# Fitting a Helical Minibinder to a Pseudomonas MORN Repeat Protein

The site on this MORN repeat-containing protein from Pseudomonas mixes two kinds of chemistry. Its strands display oily and aromatic side chains alongside arginine, lysine and open backbone groups. A binder must cover the greasy surface without stranding polar groups away from water. All structures and binding effects described here were computed, and none was measured.

Target sequence: MRVLTLVLMLLATSAAAFERVPQRLLKELAPPVLDGDGCARSTDEIHKEIVDGKLVGCGAQANGQRSGYWVYETNGGFVMHGWYRDGERIGTWLALTTAGNLVGVWRHDAASAEHGVSYGLEKDGRLAWKQIHVHGQRVFNCEGWEWPC

Starting binder, 92 residues: MTLEEAFERFRKELLKKNKNATLEEVREELRELFKEYSKSPKQFKYYDKQLKNMVENVKSKNMDRATSVQTLIEAGFDLLDGDPSFLEDLDQ

Structure prediction before any mutation:
């Protein structure tokens, strides 16, 4: 309890940012340690996007393209989390509300094509849509008005 | 054995043994795994419907047989493993 409790408290700072995200998705995302602004704590220079005095996005760049872990607010007010390679999304991307509730999941293969299950949630947690892609080929699509979803 | 482990074994065995398998043979094998690992008859029925729909979508892509089979196997893993945990809300 003594040392383990302190370690859990230190780890909880990062885990608290994603406490409402299912553990499997958190493992897929594999977020780095985040700083107080919610940006990746990195040895690389972090580009911060500021609009009207508000931090709306941050992450690394390489050769003028987004790279590494990125966090940014969409026009819809959701916060996107995920990894870029050479300006293209890779792996699992999550959309969270500002309160940290999951609202969207997208998955990509190593070639940045959609691959796996992608879905969106209504604010009450009900499935709004679901798609399955295999290396860019969409093989399943369902919207909340069409069964089965 | 977890569902993920069962699907990985299934993938390896199916691709090894049935290099000439048809989509329908793969669908039936996936259906048996869904039946074994579903939490309830309602959950099985739900995923079985999605599997049927997915087979039709794969057929419509006009891919060769080997590519179609691999695509269905990959998508079958994702159907149960990657689905959100709130499928119980579809229990009406």
């Amino acid at each position: 309890m003594r040392v383990l409790t302190l370690v859990l408290m230190l780890l909880a700072t990062s885990a608290a940012a994603f406490e409402r995200v299912p553990q499997r998705l958190l493992k897929e995302l594999a977020p780095p340690v985040l700083d107080g602004d919610g940006c990746a704590r990195s040895t690389d220079e972090i580009h911060k996007e500021i609009v009207d005095g508000k931090l709306v996005g941050c992450g690394a760049q390489a050769n003028g393209q987004r790279s590494g872990y990125w966090v940014y607010e969409t026009n819809g007010g959701f916060v996107m989390h995920g990894w870029y390679r050479d300006g293209e999304r890779i792996g699992t991307w999550l959309a969270l509300t500002t309160a940290g509730n999951l609202v969207g999941v997208w998955r990509h293969d190593a070639a940045s094509a959609e691959h796996g299950v992608s879905y969106g949630l209504e604010k009450d947690g009900r499935l709004a849509w679901k798609q399955i892609h295999v290396h860019g080929q969409r093989v399943f699509n369902c919207e909340g008005w069409e069964w089965p979803c | 054995m977890t569902l993920e482990e069962a699907f990985e074994r299934f993938r390896k065995e199916l691709l090894k043994k049935n290099k000439n398998a048809t989509l329908e043979e793969v669908r039936e094998e996936l259906r048996e795994l869904f039946k074994e690992y579903s939490k309830s008859p309602k959950q099985f029925k739900y995923y079985d419907k999605q599997l049927k729909n997915m087979v039709e979508n794969v057929k419509s892509k006009n891919m060769d047989r080997a590519t179609s089979v691999q695509t269905l196997i990959e998508a079958g893993f994702d159907l149960l493993d990657g689905d959100p945990s709130f499928l119980e809300d579809l229990d009406q």

At the start, binder helix 3 lay along target V139, F140, P148 and C149. Helix 4 crossed target V117, I132 and V134, while the binder's tail reached target Y119 and W147. Each design was made from the running best and compared with it.

## Design 1: G82D

G82D was predicted to strengthen binding. At the end of binder helix 4, glycine had only grazed target V117 and Y119. Aspartate rested against V117, and binder F86 gained contact with target W147. The added side chain may have filled space and restrained a flexible backbone, and an acid plausibly suited the nearby target R24 and R107, although it formed no salt bridge. This design became the running best.

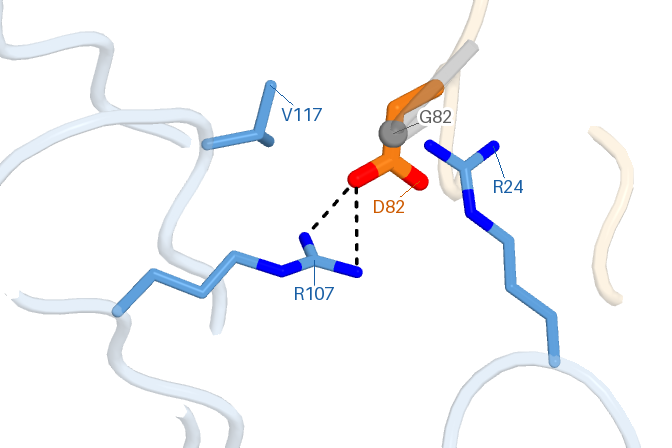
G82D near target R24, R107 and V117, with the old side chain gray, the new one orange and target residues blue. The close-ups each come from a single predicted structure, whose polar contacts are dashed; the text follows the consensus of the predictions, so the two can differ.

## Design 2: L79F and D81E

With L79F and D81E in helix 4, the binder was less likely to bind, by the model. Phenylalanine kept leucine's contact with target I132 and added F140. Glutamate preserved the salt bridge to target R24, but the backbone hydrogen bond to that residue disappeared, as did binder F86's contact with target W147. Either larger side chain could have disturbed the fit. Neither was kept.

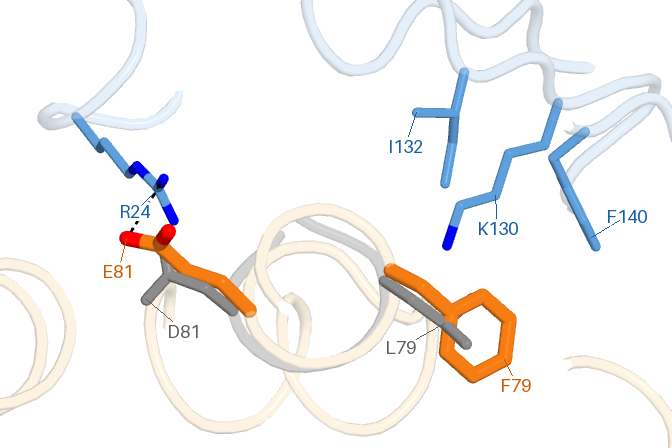
L79F and D81E with target R24, K130, I132 and F140.

## Design 3: D78I and F86G

Combining D78I with F86G was predicted to strengthen binding. In helix 4, aspartate had skimmed target G116, V117 and I132, whereas isoleucine settled against G116 and I132. Binder E74 also gained contact with target H115. In helix 5, glycine gave up phenylalanine's contact with target W147.

Replacing a charge with hydrocarbon over a nonpolar patch should lower the cost of excluding water. That is a plausible explanation, but neither change was tested alone. Both entered the running best.

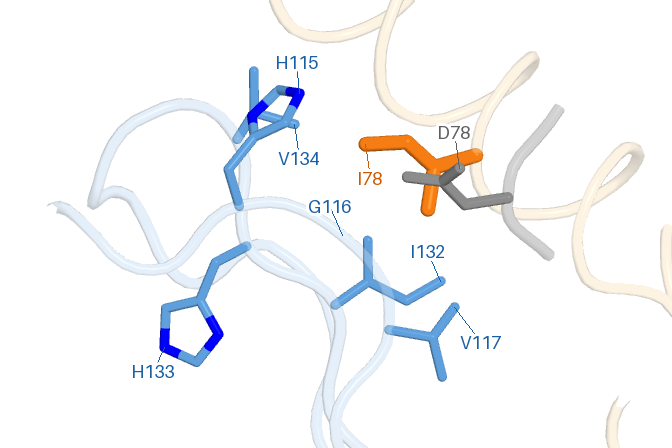
D78I beside target H115, G116, V117, I132, H133 and V134.

## Design 4: M54I

M54I left predicted binding about the same. Both hydrophobic side chains lay against target V139 and F140 from helix 3, suggesting that either shape served. Binder Y46 and K49 gained contacts with target W147 and the P148 backbone, respectively, while binder E74 lost target H115. Methionine stayed.

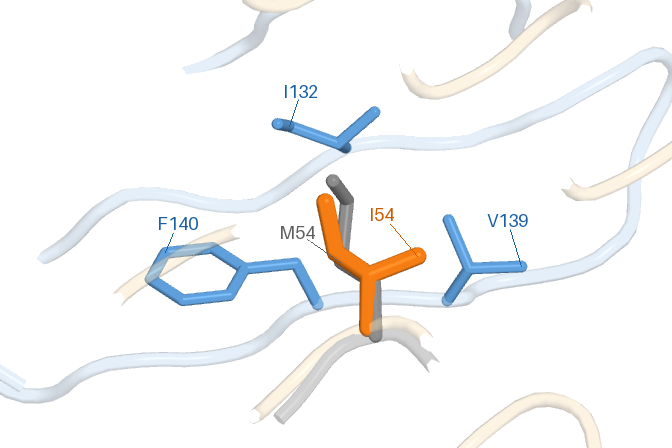
M54I with target I132, V139 and F140.

## Design 5: E74A and A75R

E74A together with A75R made the binder far less likely to bind, by the model, and no reliable bound arrangement emerged. In helix 4, E74 had hydrogen-bonded to target H115 and leaned on V134, while A75 had lightly touched target V134 and V139. Alanine could not make that hydrogen bond, and arginine brought bulk and charge to a nonpolar spot. Either could have contributed, and both were discarded.

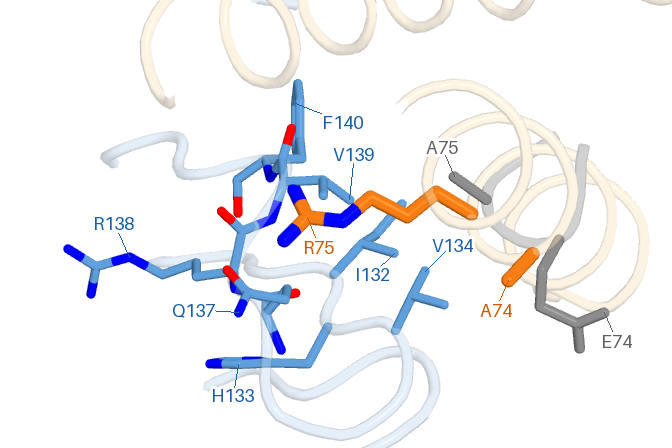
E74A and A75R laid onto the earlier design's pose, near target I132, V134, V139 and F140.

## Design 6: L87F

Predicted binding was essentially unchanged by L87F. In helix 5, leucine had contacted target Y119, and the larger ring reached L121 and L127 as well. Covering more hydrophobic surface brought no evident gain, so leucine remained.

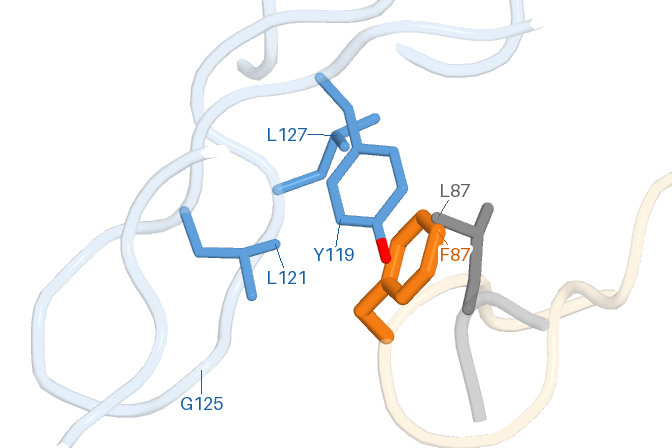
L87F near target Y119, L121 and L127, with the old binder laid onto the new pose.

## Design 7: A75V and D82S

The pair A75V and D82S was predicted to weaken binding sharply. The model could no longer place the binder with confidence. Valine suited the oily character of target V134 and V139, but its branched side chain may have crowded them. Serine replaced the aspartate that had rested on target V117. The two effects could not be separated, and neither change was retained.

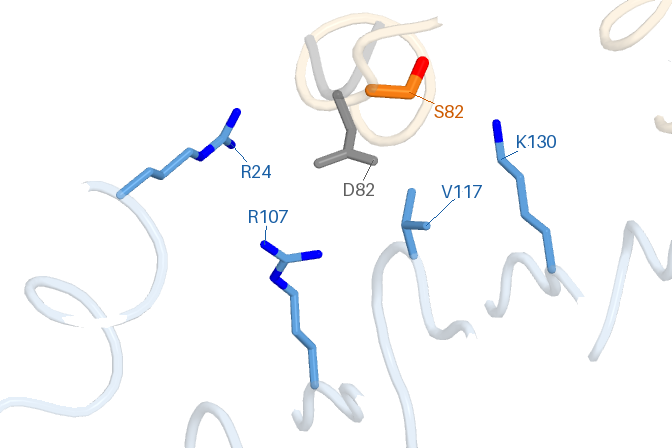
D82S laid onto the earlier design's pose, with target R24, R107, V117 and K130.

## Design 8: Y46F and A75G

By the model, a binder carrying Y46F and A75G was about as likely to bind as the running best. In helix 3, phenylalanine met target P148 as tyrosine had, suggesting that the hydroxyl was dispensable. Glycine still brushed target V134. Binder M54 traded target F140 for I132, binder N57 lost its hydrogen bond to the target V139 backbone, and binder E74 lost target H115. A smaller residue at 75 was thus tolerated in this pairing, but the running best stood.

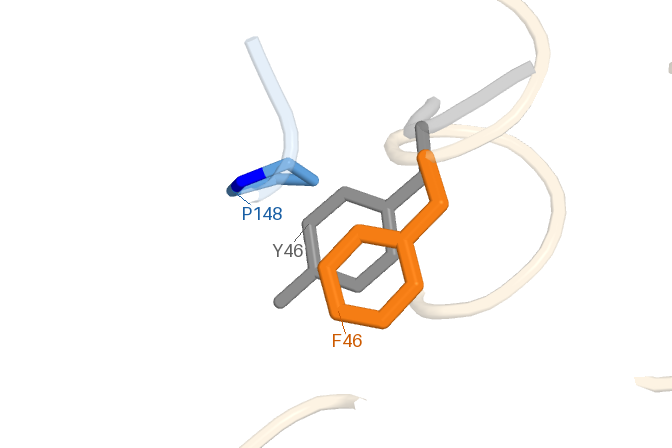
Y46F beside target P148.

## Design 9: A75E

On its own, A75E was predicted to weaken binding greatly, leaving no dependable model of the complex. Glutamate put a longer, charged side chain where alanine had just reached target V134 and V139. Burying the charge may have been costly. However, the designs with arginine and neutral valine also fared badly while the one with glycine did not, so limited room was the simplest shared explanation. Alanine stayed.

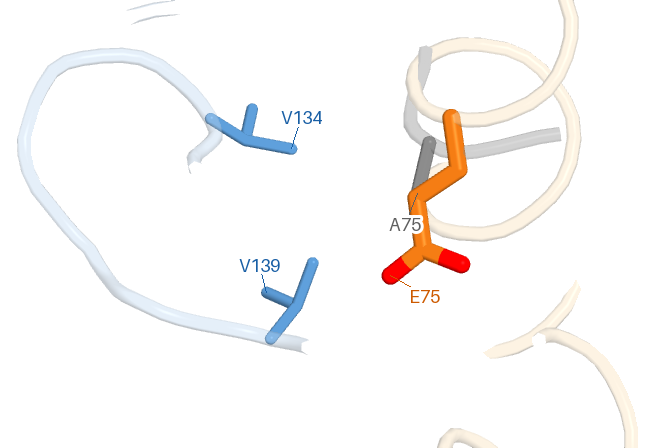
A75E with target V134 and V139.

## Design 10: T71R and E74Y

Introducing T71R and E74Y left the binder much less likely to bind, by the model, with its position on the target uncertain. Both original helix 4 residues had touched target V134, and E74 had hydrogen-bonded to target H115. Two bulky replacements may have overcrowded this patch, though neither could be blamed individually. Both were dropped.

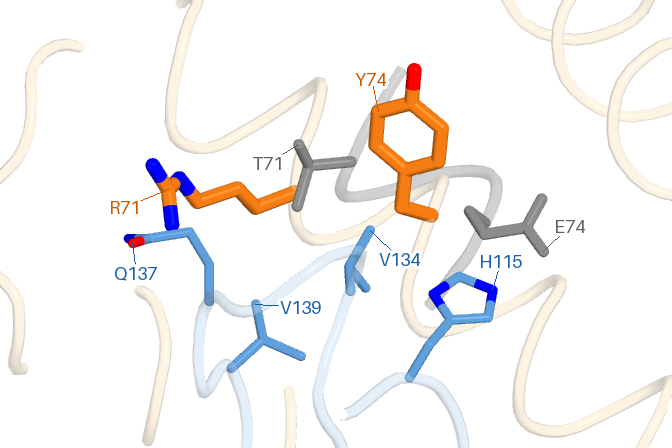
T71R and E74Y near target H115, V134, Q137 and V139.

## Design 11: L87V and L90W

L87V with L90W made little difference to predicted binding. Valine kept the contact with target Y119 and added L121. In the binder's final loop, leucine had lacked a steady partner, and tryptophan only glanced off target W147, probably burying little of its ring. Binder E74 lost contact with target H115. Neither change was carried forward.

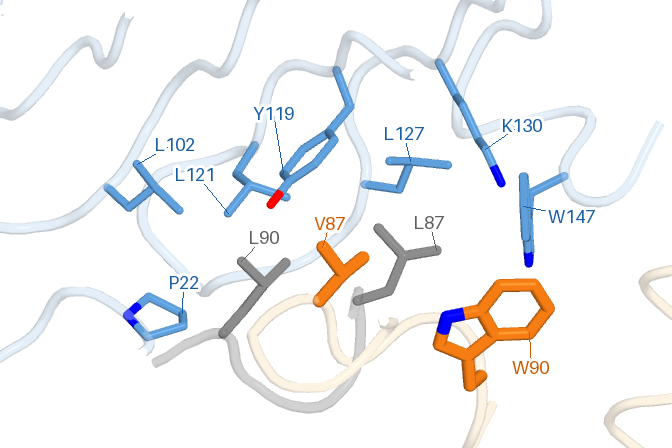
L87V and L90W with target residues including Y119, L121 and W147.

## Design 12: Y46F and E74H

The model gave Y46F plus E74H much the same prospect of binding as the running best. Phenylalanine again met target P148. Histidine contacted target H115, V134 and H135 without glutamate's hydrogen bond, and binder N57 lost its bond to the target V139 backbone. Position 74 apparently did not require an acid, but the running best was unchanged.

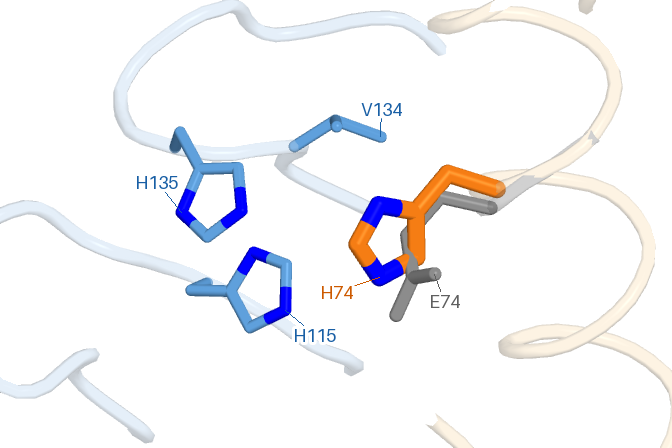
E74H beside target H115, V134 and H135.

## Design 13: M63W

M63W had no clear effect on predicted binding. In the loop between binder helices 3 and 4, tryptophan made fuller contact with target Q137 than methionine had, while binder L87 lost target Y119. A polar glutamine may have offered the ring little hydrophobic reward. Methionine was retained.

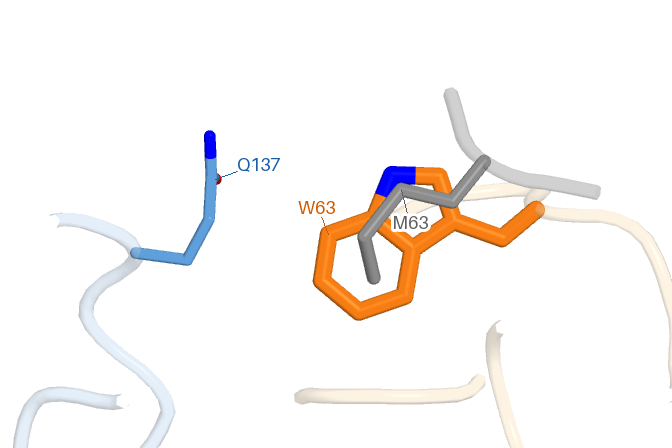
M63W next to target Q137.

## Design 14: D89E

After D89E, predicted binding held about level. Neither acid made lasting contact with the target from helix 5, so lengthening the side chain while keeping its charge had little to act on. The change was not kept.

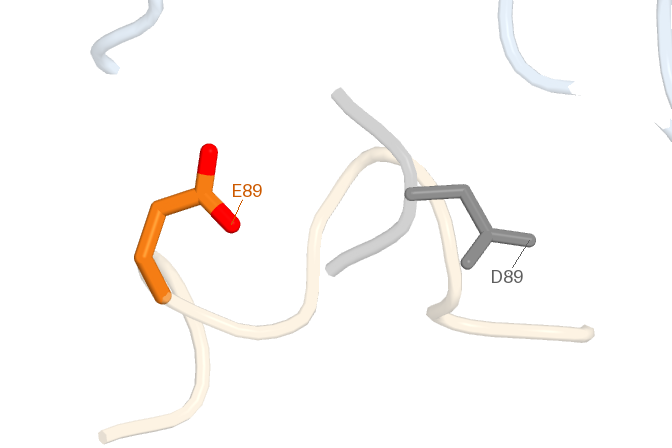
D89E with the old binder laid onto the new pose and no target residue close enough to draw.

## Design 15: N53D

N53D was predicted neither to strengthen nor to weaken binding appreciably. In helix 3, asparagine had touched target F140 and hydrogen-bonded to the C149 backbone. Aspartate, which lacks the amide donor, kept only the F140 contact. The binder shifted, bringing its Y46 against target W147 and C149 while its E74 and L87 lost target H115 and Y119. These gains and losses may have balanced. Asparagine stayed.

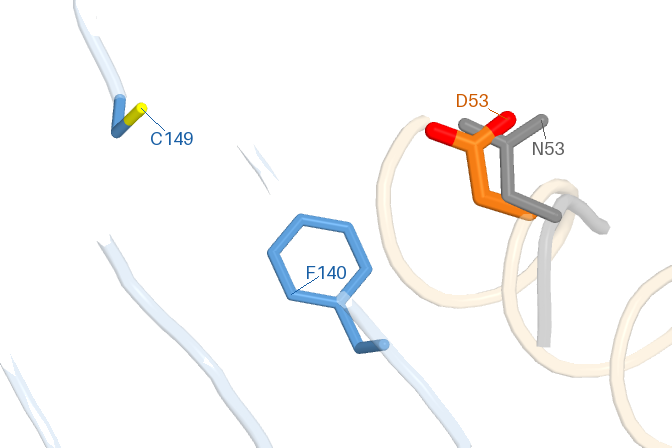
N53D with target F140 and C149.

## Design 16: N53H

With N53H, the binder remained about as likely to bind, by the model. Histidine also lay against target F140 without the hydrogen bond to C149, suggesting that this bond contributed little. The change was not adopted.

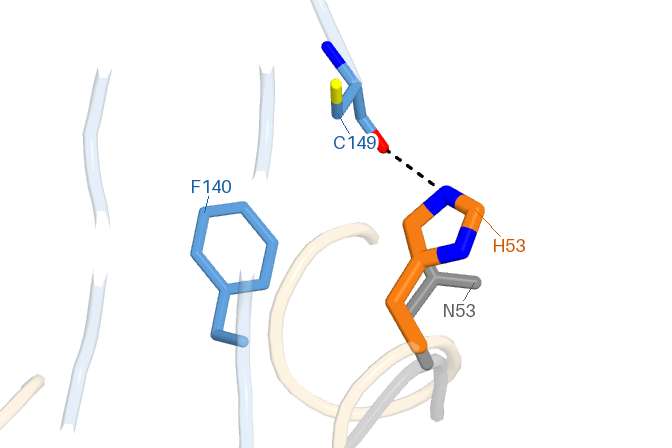
N53H with target F140 and C149.

## What the predictions favored

Design 3, carrying G82D, D78I and F86G, was the best overall. It was far more likely to bind than the starting binder, by the model, and its interface was predicted with confidence.

Final binder: MTLEEAFERFRKELLKKNKNATLEEVREELRELFKEYSKSPKQFKYYDKQLKNMVENVKSKNMDRATSVQTLIEAGFILLDDDPSGLEDLDQ

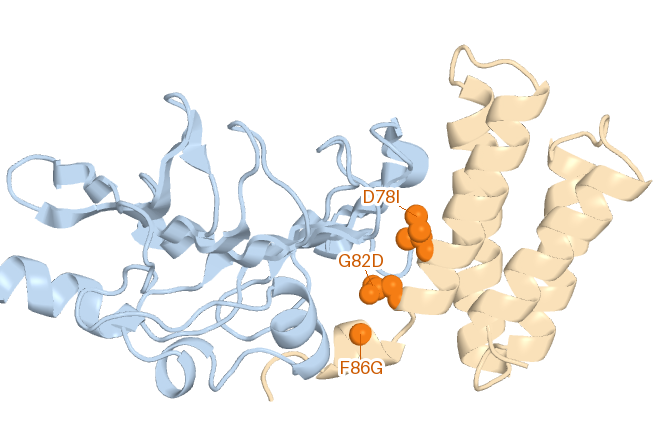
The final complex, with the target pale blue, the binder pale orange and side chains that differ from the start as orange spheres.

The predictions favored a nonpolar center, with binder I78 and L79 over target I132, and binder M54 and V58 over target V139. Polar residues bordered it: binder D81 paired with target R24, and binder N57 and K61 bonded to the target backbone. Aspartate at binder position 82, against target V117, was preferred to glycine.

Other binder positions were more permissive. The model accepted either aromatic residue tried at 46, several hydrophobic shapes at 87, different polar residues at 53 and histidine at 74. Extra bulk at 63, 87 or 90 brought no predicted benefit.

Above all, the predictions favored keeping binder position 75 as small as alanine or glycine where it faced target V134 and V139. They also argued against enlarging 71 and 74 together, or 79 and 81 together.